Biochemist: The target is hemerythrin from the Telluria group. What site are we considering?

Structural biologist: A surface of helices and loops that includes the target's N-terminal segment and its C-terminal region. Everything we say about structures and binding comes from computed predictions, not from measurements.

Biochemist: Here is the target sequence: MHTLLWSSAMELGHAGMDESHRLLFESLGRLARLADREFTPAWGALVQRLEADFREEEALMERLAHPGLRAHREQHASMLAPLHRATGALLRGDPAPARQALAQLPHWFVLHIVSMDLALAEAAANPLPPALRTASGPLHTYN

The starting design is a helical minibinder of 94 residues: MNEEKQELIDRVVERLVVFKKEAFRFIKENDDDDPEATERVLRLYKRMKRHAAEMQDLLNDDDEDDDDIIRRLRELLEKVEELKDEFEEILRRR

Backbone model:
């Protein structure tokens, strides 16, 4: 079994976000190796961290008037729903749904990051935020 | 865990990541020099985003049996390989 590992191909070009994503991937690996006794509180902390990270990303996109904001909110909700269901099962003593969700979370995140890269690369190459370049700019289909 | 399913997941995700990295590098290096090729690569990138969204939906689908998921993964891998082939054609014609 090959575990998905962090690599430079996942970098967005924003040092703070790239570091946060790398640390997240390391945390997922550690969580996957925990025994059931230690797993429940670590899972809860992970879900809370993801919720906070998603809120921060959405707030940034909102400040930038980013055209992909609605789609990103939908992606975040789609990921969180099974995590919340798995939390319920875990609190009832069944860790299997949470461990299954954990196995796919790194792949989901990589795909999410891939979806964000063009918008971030455009911002790094052009100092104006996308909203300030106009709604009809060349990259109006960000994300 | 079904090993074939997981291997296909890993393969599709890897292909998408590699394509994104190469397309971004092309766009960053060639945006001013070859705008027609850059626009073609941007269209391939939009197709890549659709495939990434489909993959995310596959990862969230707890109810489908493994045989159906594997079939959809093979189809998705073919679509991602088409992106790579078209990108290489753009590079070769320069």
């Amino acid at each position: 079994m090959h575990t998905l590992l962090w690599s430079s191909a996942m970098e967005l070009g924003h040092a703070g976000m790239d570091e946060s994503h790398r640390l997240l991937f390391e945390s997922l690996g550690r969580l996957a190796r925990l025994a059931d006794r230690e797993f429940t509180p670590a899972w809860g902390a992970l879900v809370q961290r993801l919720e906070a990270d998603f809120r921060e990303e959405e707030a940034l996109m909102e400040r930038l008037a980013h055209p992909g904001l609605r789609a990103h909110r939908e992606q975040h909700a789609s990921m969180l729903a099974p995590l919340h269901r798995a939390t319920g099962a875990l609190l009832r003593g069944d860790p299997a749904p949470a461990r299954q969700a954990l196995a796919q979370l790194p792949h989901w995140f990589v795909l999410h990051i891939v979806s964000m890269d063009l918008a971030l690369a455009e911002a790094a190459a052009n100092p104006l935020p996308p909203a300030l370049r106009t709604a009809s700019g060349p990259l109006h289909t960000y994300n | 865990m079904n090993e074939e399913k997981q291997e296909l997941i890993d393969r599709v995700v890897e292909r998408l990541v590699v394509f994104k990295k190469e397309a971004f590098r092309f766009i960053k290096e060639n945006d001013d020099d070859d705008p027609e090729a850059t626009e073609r690569v941007l269209r391939l990138y939009k197709r890549m985003k659709r495939h990434a969204a489909e993959m995310q939906d596959l990862l969230n689908d707890d109810d489908e049996d493994d045989d159906d998921i594997i079939r959809r993964l093979r189809e998705l891998l073919e679509k991602v390989e088409e992106l790579k082939d078209e990108f290489e054609e753009i590079l070769r014609r320069r």

What happens with Q56V+L59T, in the binder's second helix?

Structural biologist: The mutant ranks lower than the start. Both new side chains are beta-branched, which helices tend to accommodate poorly. But neither the start nor the mutant has a reliable position on the target, so no contact explains the result.

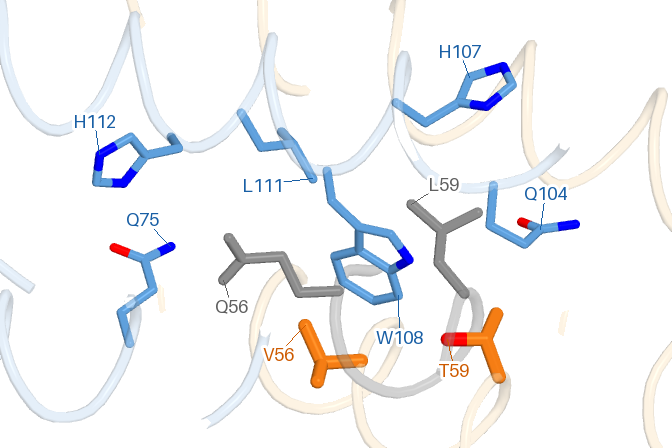
Binder mutations Q56V+L59T, with old side chains in gray, new ones in orange, and target residues including Q104, H107 and W108 in blue. Each close-up shows one of several predicted models, with close polar atoms joined by dashes; the text goes by what most predictions agree on, which may be fewer bonds.

Biochemist: And K49Q+Q56R, in the same helix?

Structural biologist: Predicted binding is reduced. The pair moves a positive charge about two turns along the helix, and the binder's placement remains uncertain.

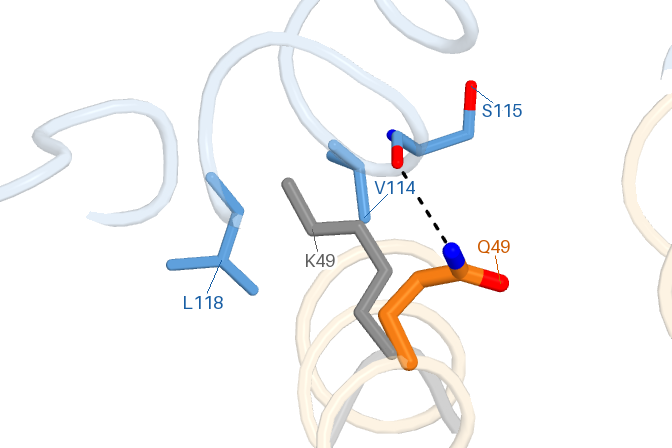
K49Q with target V114, S115 and L118, the old binder overlaid on the new pose.

Biochemist: What about V17W+M55L?

Structural biologist: It is disfavored by the calculation. The first helix gains a bulky indole and the second trades flexible methionine for leucine, but no dependable interface emerges.

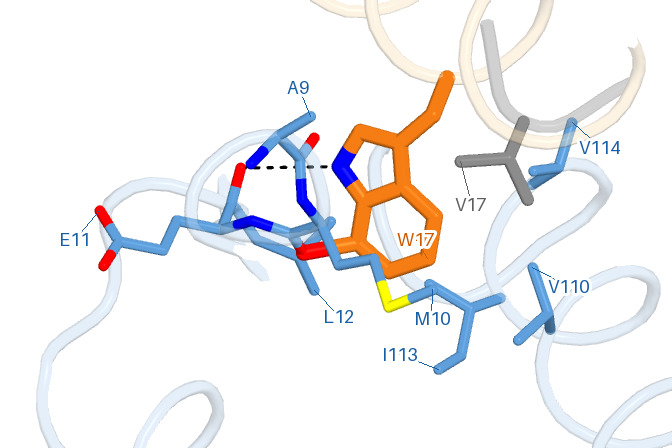
V17W with target residues including A9, M10, V110 and V114.

Biochemist: How does V13D+Q56R fare?

Structural biologist: Predicted binding is essentially unchanged, so the start is kept. An acid replaces a nonpolar group in the first helix, and the second helix gains a positive charge. Without a credible pose, I can't tell whether the mutations are each neutral or offset one another.

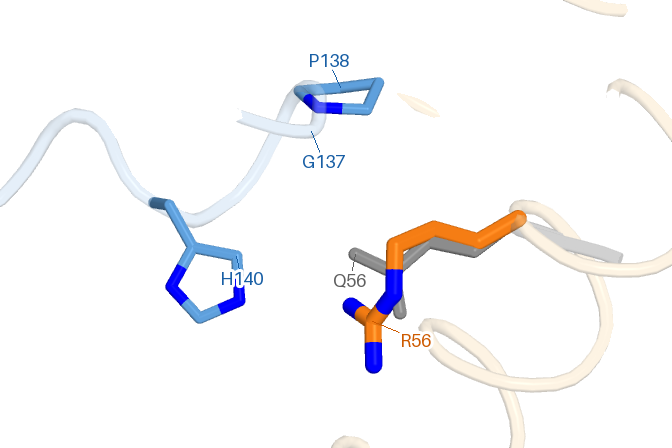
Q56R with target G137, P138 and H140, the old binder overlaid on the new pose.

Biochemist: Suppose we take V13I+A52E.

Structural biologist: That is expected to be a weaker binder. Isoleucine adds a carbon in the first helix and glutamate adds a charge in the second. How either would meet the target is unresolved.

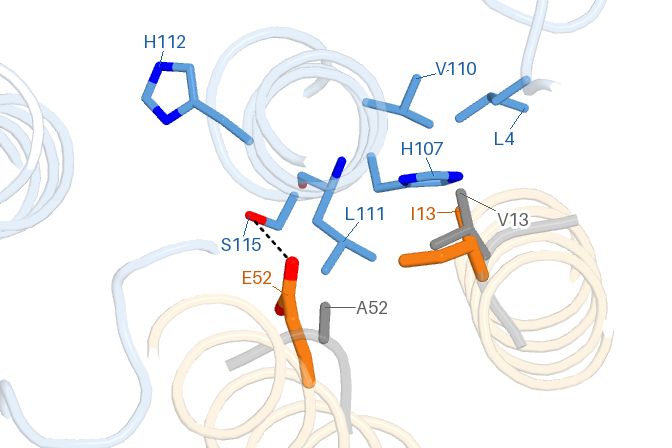
V13I+A52E with target residues including H107, V110, L111 and S115.

Biochemist: What does Q6E+N60D do?

Structural biologist: It ranks lower. An amide becomes an acid of similar shape in each of the first two helices. The extra negative charge may be unhelpful, though there are no trustworthy contacts to check that against.

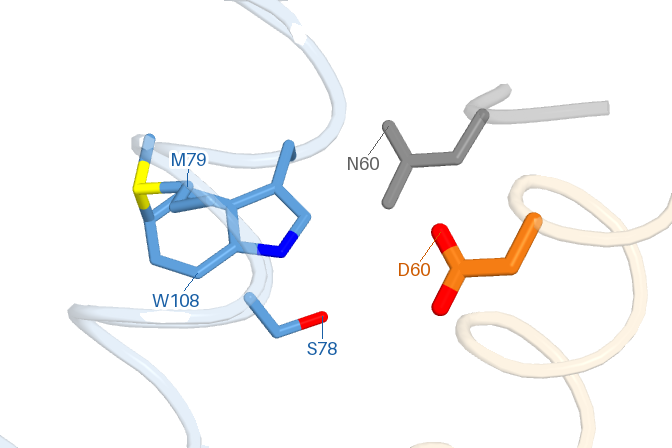
N60D with target S78, M79 and W108.

Biochemist: And A52F by itself?

Structural biologist: The calculation disfavors it. An aromatic ring in place of a methyl group gives the second helix more surface to bury, yet the binder still finds no definite place on the target.

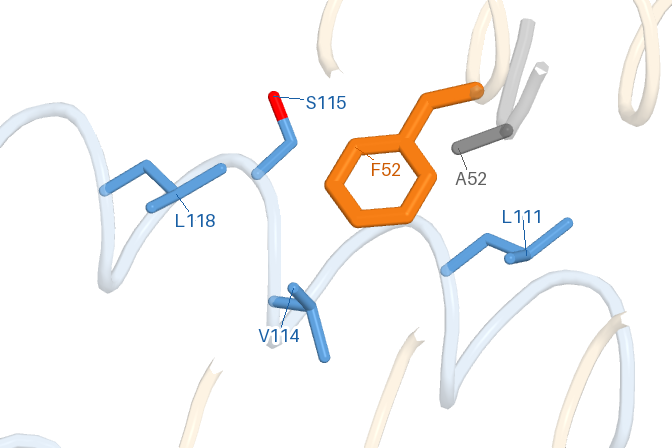
A52F with target L111, V114, S115 and L118.

Biochemist: How about D10E, in the first helix?

Structural biologist: Predicted binding is reduced. The charge is retained and the side chain grows by one methylene. The modelled complex is too uncertain to show why that matters.

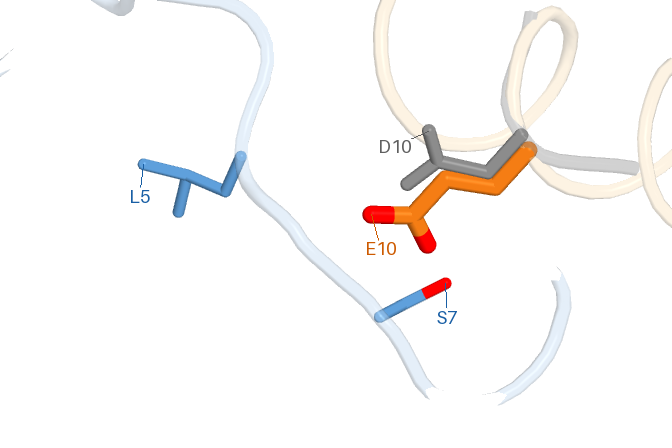
D10E with target L5 and S7, the old binder overlaid on the new pose.

Biochemist: What comes of Y45F?

Structural biologist: This mutant ranks below the start. The second helix keeps its aromatic ring and loses a hydroxyl able to form hydrogen bonds, but I can't assign that hydroxyl a partner in the starting design.

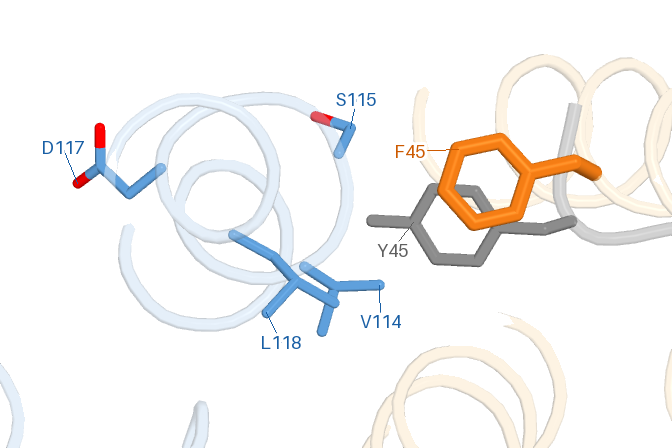
Y45F with target V114, S115, D117 and L118.

Biochemist: And I27G+M55Q?

Structural biologist: A weaker binder is expected. The first and second helices both lose hydrophobic surface, and glycine tends to loosen a helix. That is only general chemistry, since the docking remains undefined.

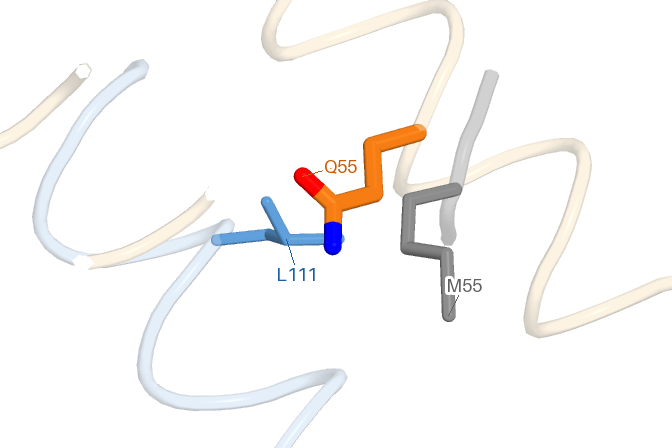
M55Q with target L111.

Biochemist: Where does Q6I rank?

Structural biologist: Lower than the start. A polar amide early in the first helix becomes a branched hydrocarbon, with no convincing arrangement on the target before or after.

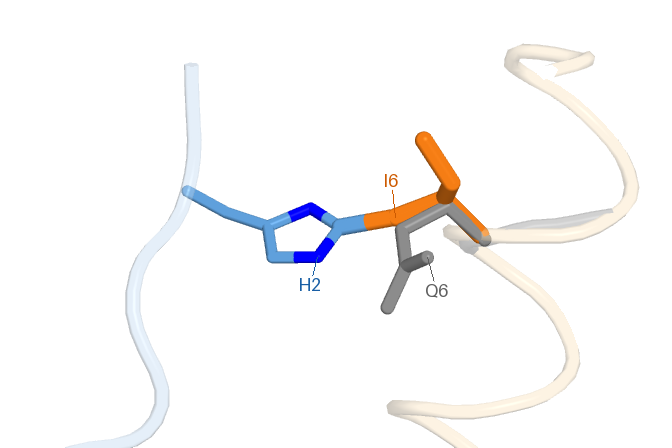
Q6I with target H2, the old binder overlaid on the new pose.

Biochemist: What about Q6L+A52N?

Structural biologist: It is disfavored by the calculation, again without a settled pose. Every mutant so far that replaces binder Q6 or A52 ranks lower. That suggests the original residues suit those positions, although paired mutations blur the responsibility.

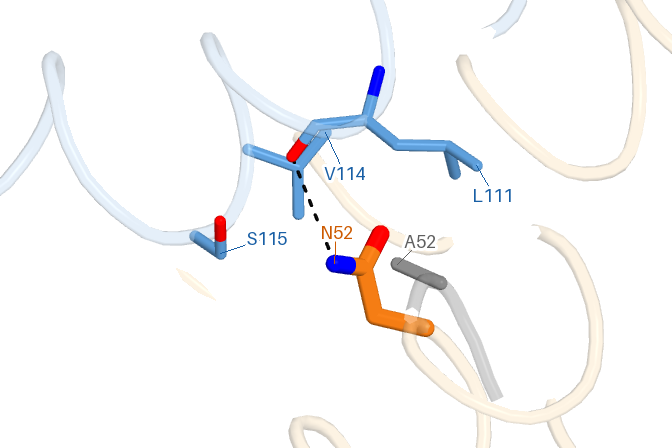
A52N with target L111, V114 and S115.

Biochemist: And M48V, in the second helix?

Structural biologist: Predicted binding is reduced. Valine is shorter than methionine and less suited to a helix, but there is no reliable interface to interpret. The start remains the best design so far.

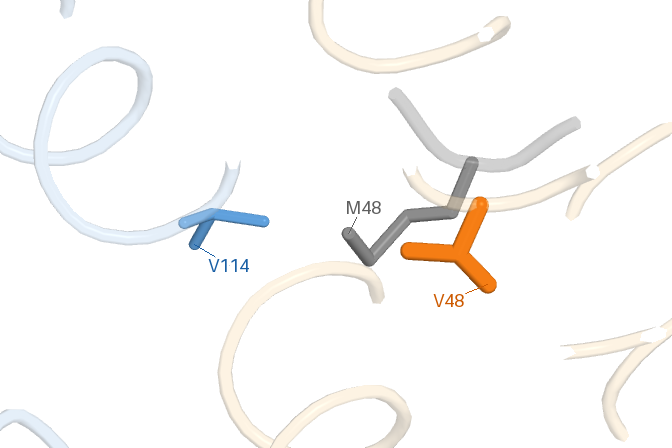
M48V with target V114.

Biochemist: What happens with I9K, in the first helix?

Structural biologist: It is expected to be a much stronger binder, and becomes the best design so far. With isoleucine the placement is uncertain, whereas with lysine the binder takes a defined position. Its K9 hydrogen-bonds to target Q104 and lies against target H107.

Lysine has a long hydrocarbon stem that can rest on a ring and an amino tip that can donate a hydrogen bond. Isoleucine offers only hydrocarbon, so the combination plausibly suits this polar part of the target helix better. I9K is carried forward.

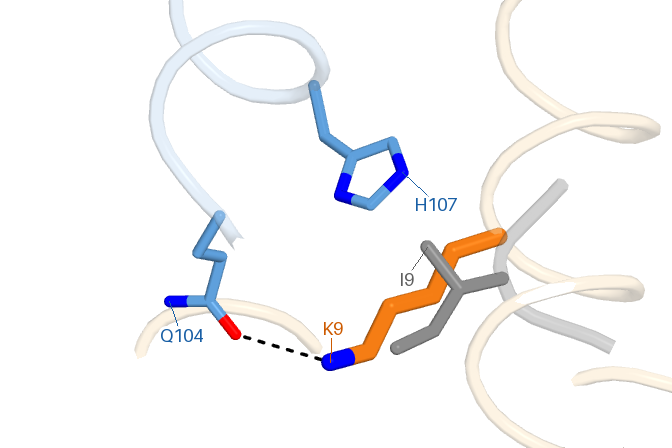
I9K with target Q104 and H107.

Biochemist: On that background, what does I27V do?

Structural biologist: Predicted binding is sharply reduced. Binder I27, near the end of the first helix, rests against target L132. With valine, the whole binder loses its well-defined placement. Valine is just one carbon smaller, so the reach of isoleucine toward that leucine may be important for holding this end of the helix.

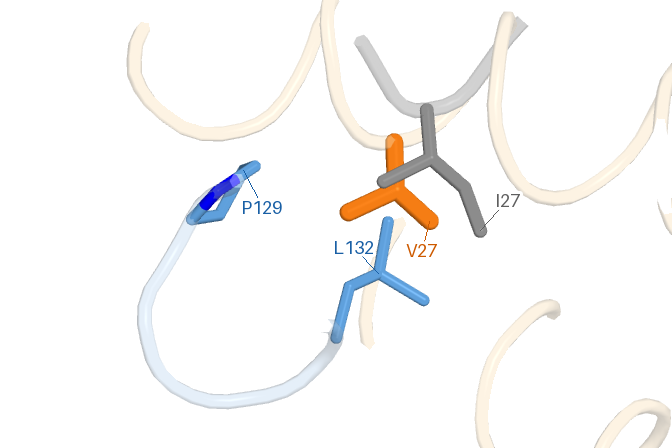
I27V with target P129 and L132.

Biochemist: And I27Q at the same position?

Structural biologist: It ranks lower than the best design so far. The binder shifts, and Q27 touches target G137 and L139 instead of L132. Elsewhere, binder M1 meets the target's own M1, binder D10 gains a hydrogen bond to target H2, and binder K21 gains one to the backbone of target A9. Binder K20 loses its bond to the backbone of target I113.

The new contacts apparently don't repay what is lost. Both replacements fit the idea that position 27 needs a nonpolar side chain of sufficient length, and I27 stays.

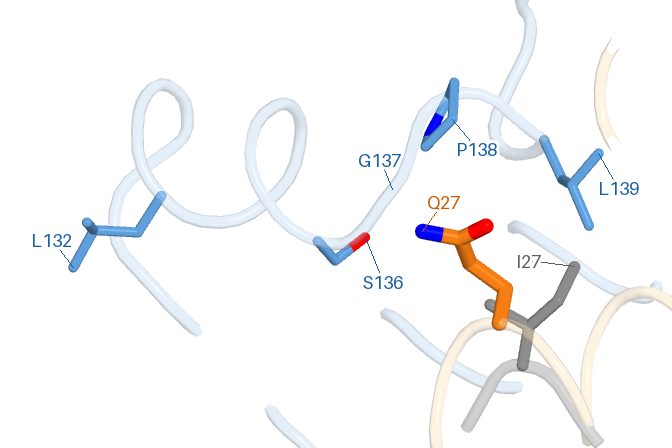
I27Q with target residues including L132, G137 and L139.

Biochemist: How does E14L fare?

Structural biologist: The calculation favors it. Binder E14, midway along the first helix, only grazes target L4, while leucine nestles against both L4 and M10. Those target side chains are hydrophobic, so leucine probably covers them without the cost of stripping water from a carboxylate.

Other contacts adjust too. Binder K21 trades its packing against target A9 for hydrogen bonds to the backbone of A9 and E11. Binder K28 reaches target P129, and binder V17 loses touch with target A9 and M10. The gain may therefore extend beyond the leucine itself. The best design so far is now I9K+E14L.

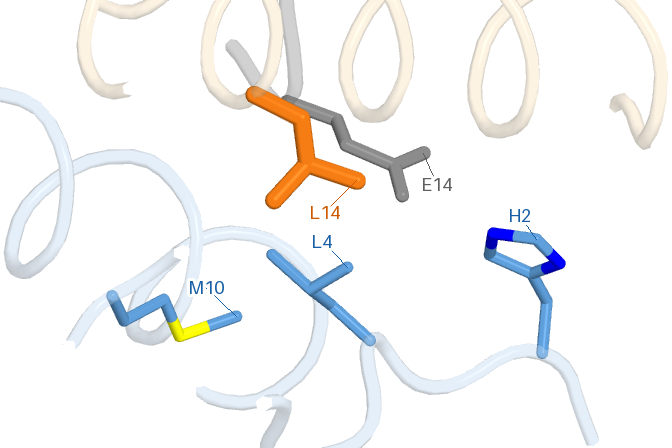
E14L with target H2, L4 and M10.

Biochemist: What about adding K21I+M48Y?

Structural biologist: That mutant is expected to be a far weaker binder. Beforehand, K21 in the binder's first helix hydrogen-bonds to the backbone of target S8, A9 and E11, and M48 in its second helix sits against target V114. Afterward, no reliable pose remains.

An isoleucine side chain cannot make those bonds, and a rigid tyrosine may fit poorly where methionine can bend. Either or both could be responsible, since they change together. Neither is kept.

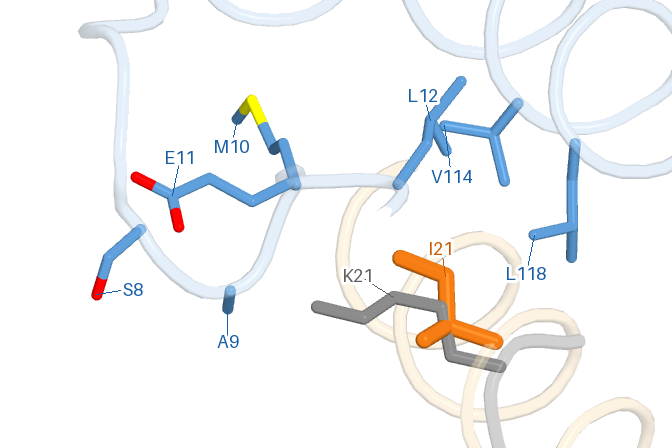
K21I with target residues including S8, A9, E11 and L118.

Biochemist: And V17A+K20M, also added to I9K+E14L?

Structural biologist: Predicted binding is improved, and both mutations are kept. They sit about a turn apart in the first helix. Binder V17 contacts target V110 and V114, whereas the smaller A17 contacts target A9. Binder K20 leans on target V114 and hydrogen-bonds to the backbone of I113 and V114. M20 gives up those bonds but keeps the packing against V114.

Nearby, binder V18 now touches target A9, binder K21 meets target L118, and binder F24 reaches target A119. Binder K28 leaves target P129, and binder M48 leaves target V114. A small side chain and a flexible, uncharged one may together let the helix settle more snugly on this largely nonpolar surface, but neither mutation can be credited alone.

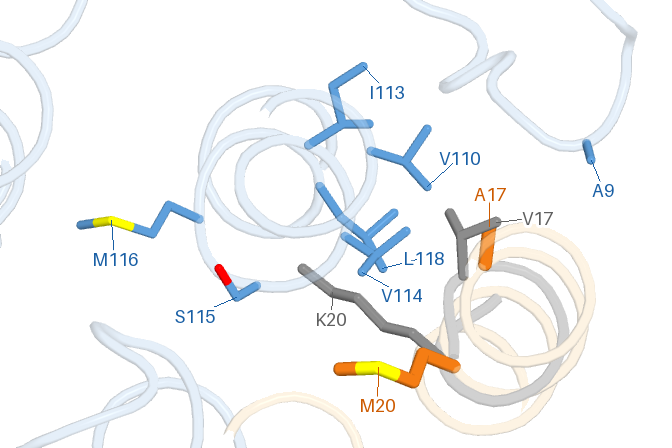
V17A+K20M with target residues including A9, V110, I113 and V114.

Biochemist: Which design is best overall?

Structural biologist: The one carrying I9K+E14L+V17A+K20M. It ranks far higher than the start, and its interface is predicted with confidence. Its sequence is: MNEEKQELKDRVVLRLAVFMKEAFRFIKENDDDDPEATERVLRLYKRMKRHAAEMQDLLNDDDEDDDDIIRRLRELLEKVEELKDEFEEILRRR

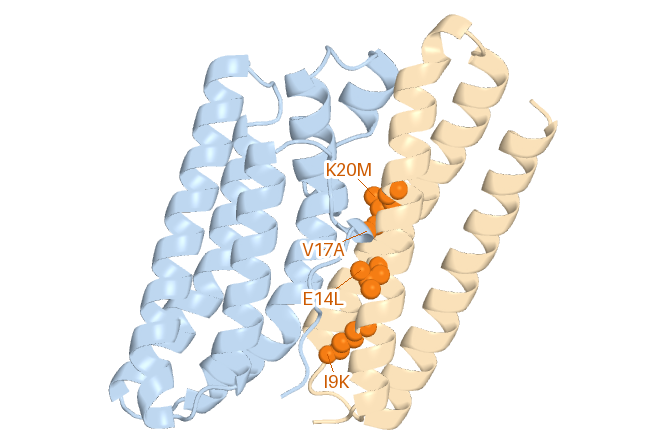
The final complex, with the target in pale blue, the binder in pale orange, and side chains that differ from the start as orange spheres.

Biochemist: So what does this target want from a binder?

Structural biologist: The predictions favor a long first helix with a nonpolar middle and polar anchors on either side. Near its start, binder K9 hydrogen-bonds to target Q104, and binder D10 to target H2 and H107. In the middle, binder V13 lies against target H107, V110 and L111. Leucine at binder position 14 covers target L4, while a small residue at 17 paired with methionine at 20 suits target A9 and V114.

Farther along, long basic side chains supply the polar contacts. Binder K21 bonds to the backbone of target S8, A9 and E11, and binder R25 and K28 form salt bridges with target E122. Beside them, the ring of binder F24 contacts target L118, A119, L128 and L132, and binder I27 also meets L132.

The second helix completes the interface, with binder M55 against target L111, binder Q56, L59 and N60 around target W108, and binder A52 and A53 against target L139. These roles, like those of binder F24, R25 and K28, are read mainly from the final model.

The predictions argue against shortening binder I27 or making it polar, against K21I+M48Y, and against returning to isoleucine at position 9 or glutamate at 14. Nor do they reward added bulk for its own sake. They favor nonpolar side chains sized to the target's hydrophobic patches, flanked by residues that can reach its polar side chains and exposed backbone.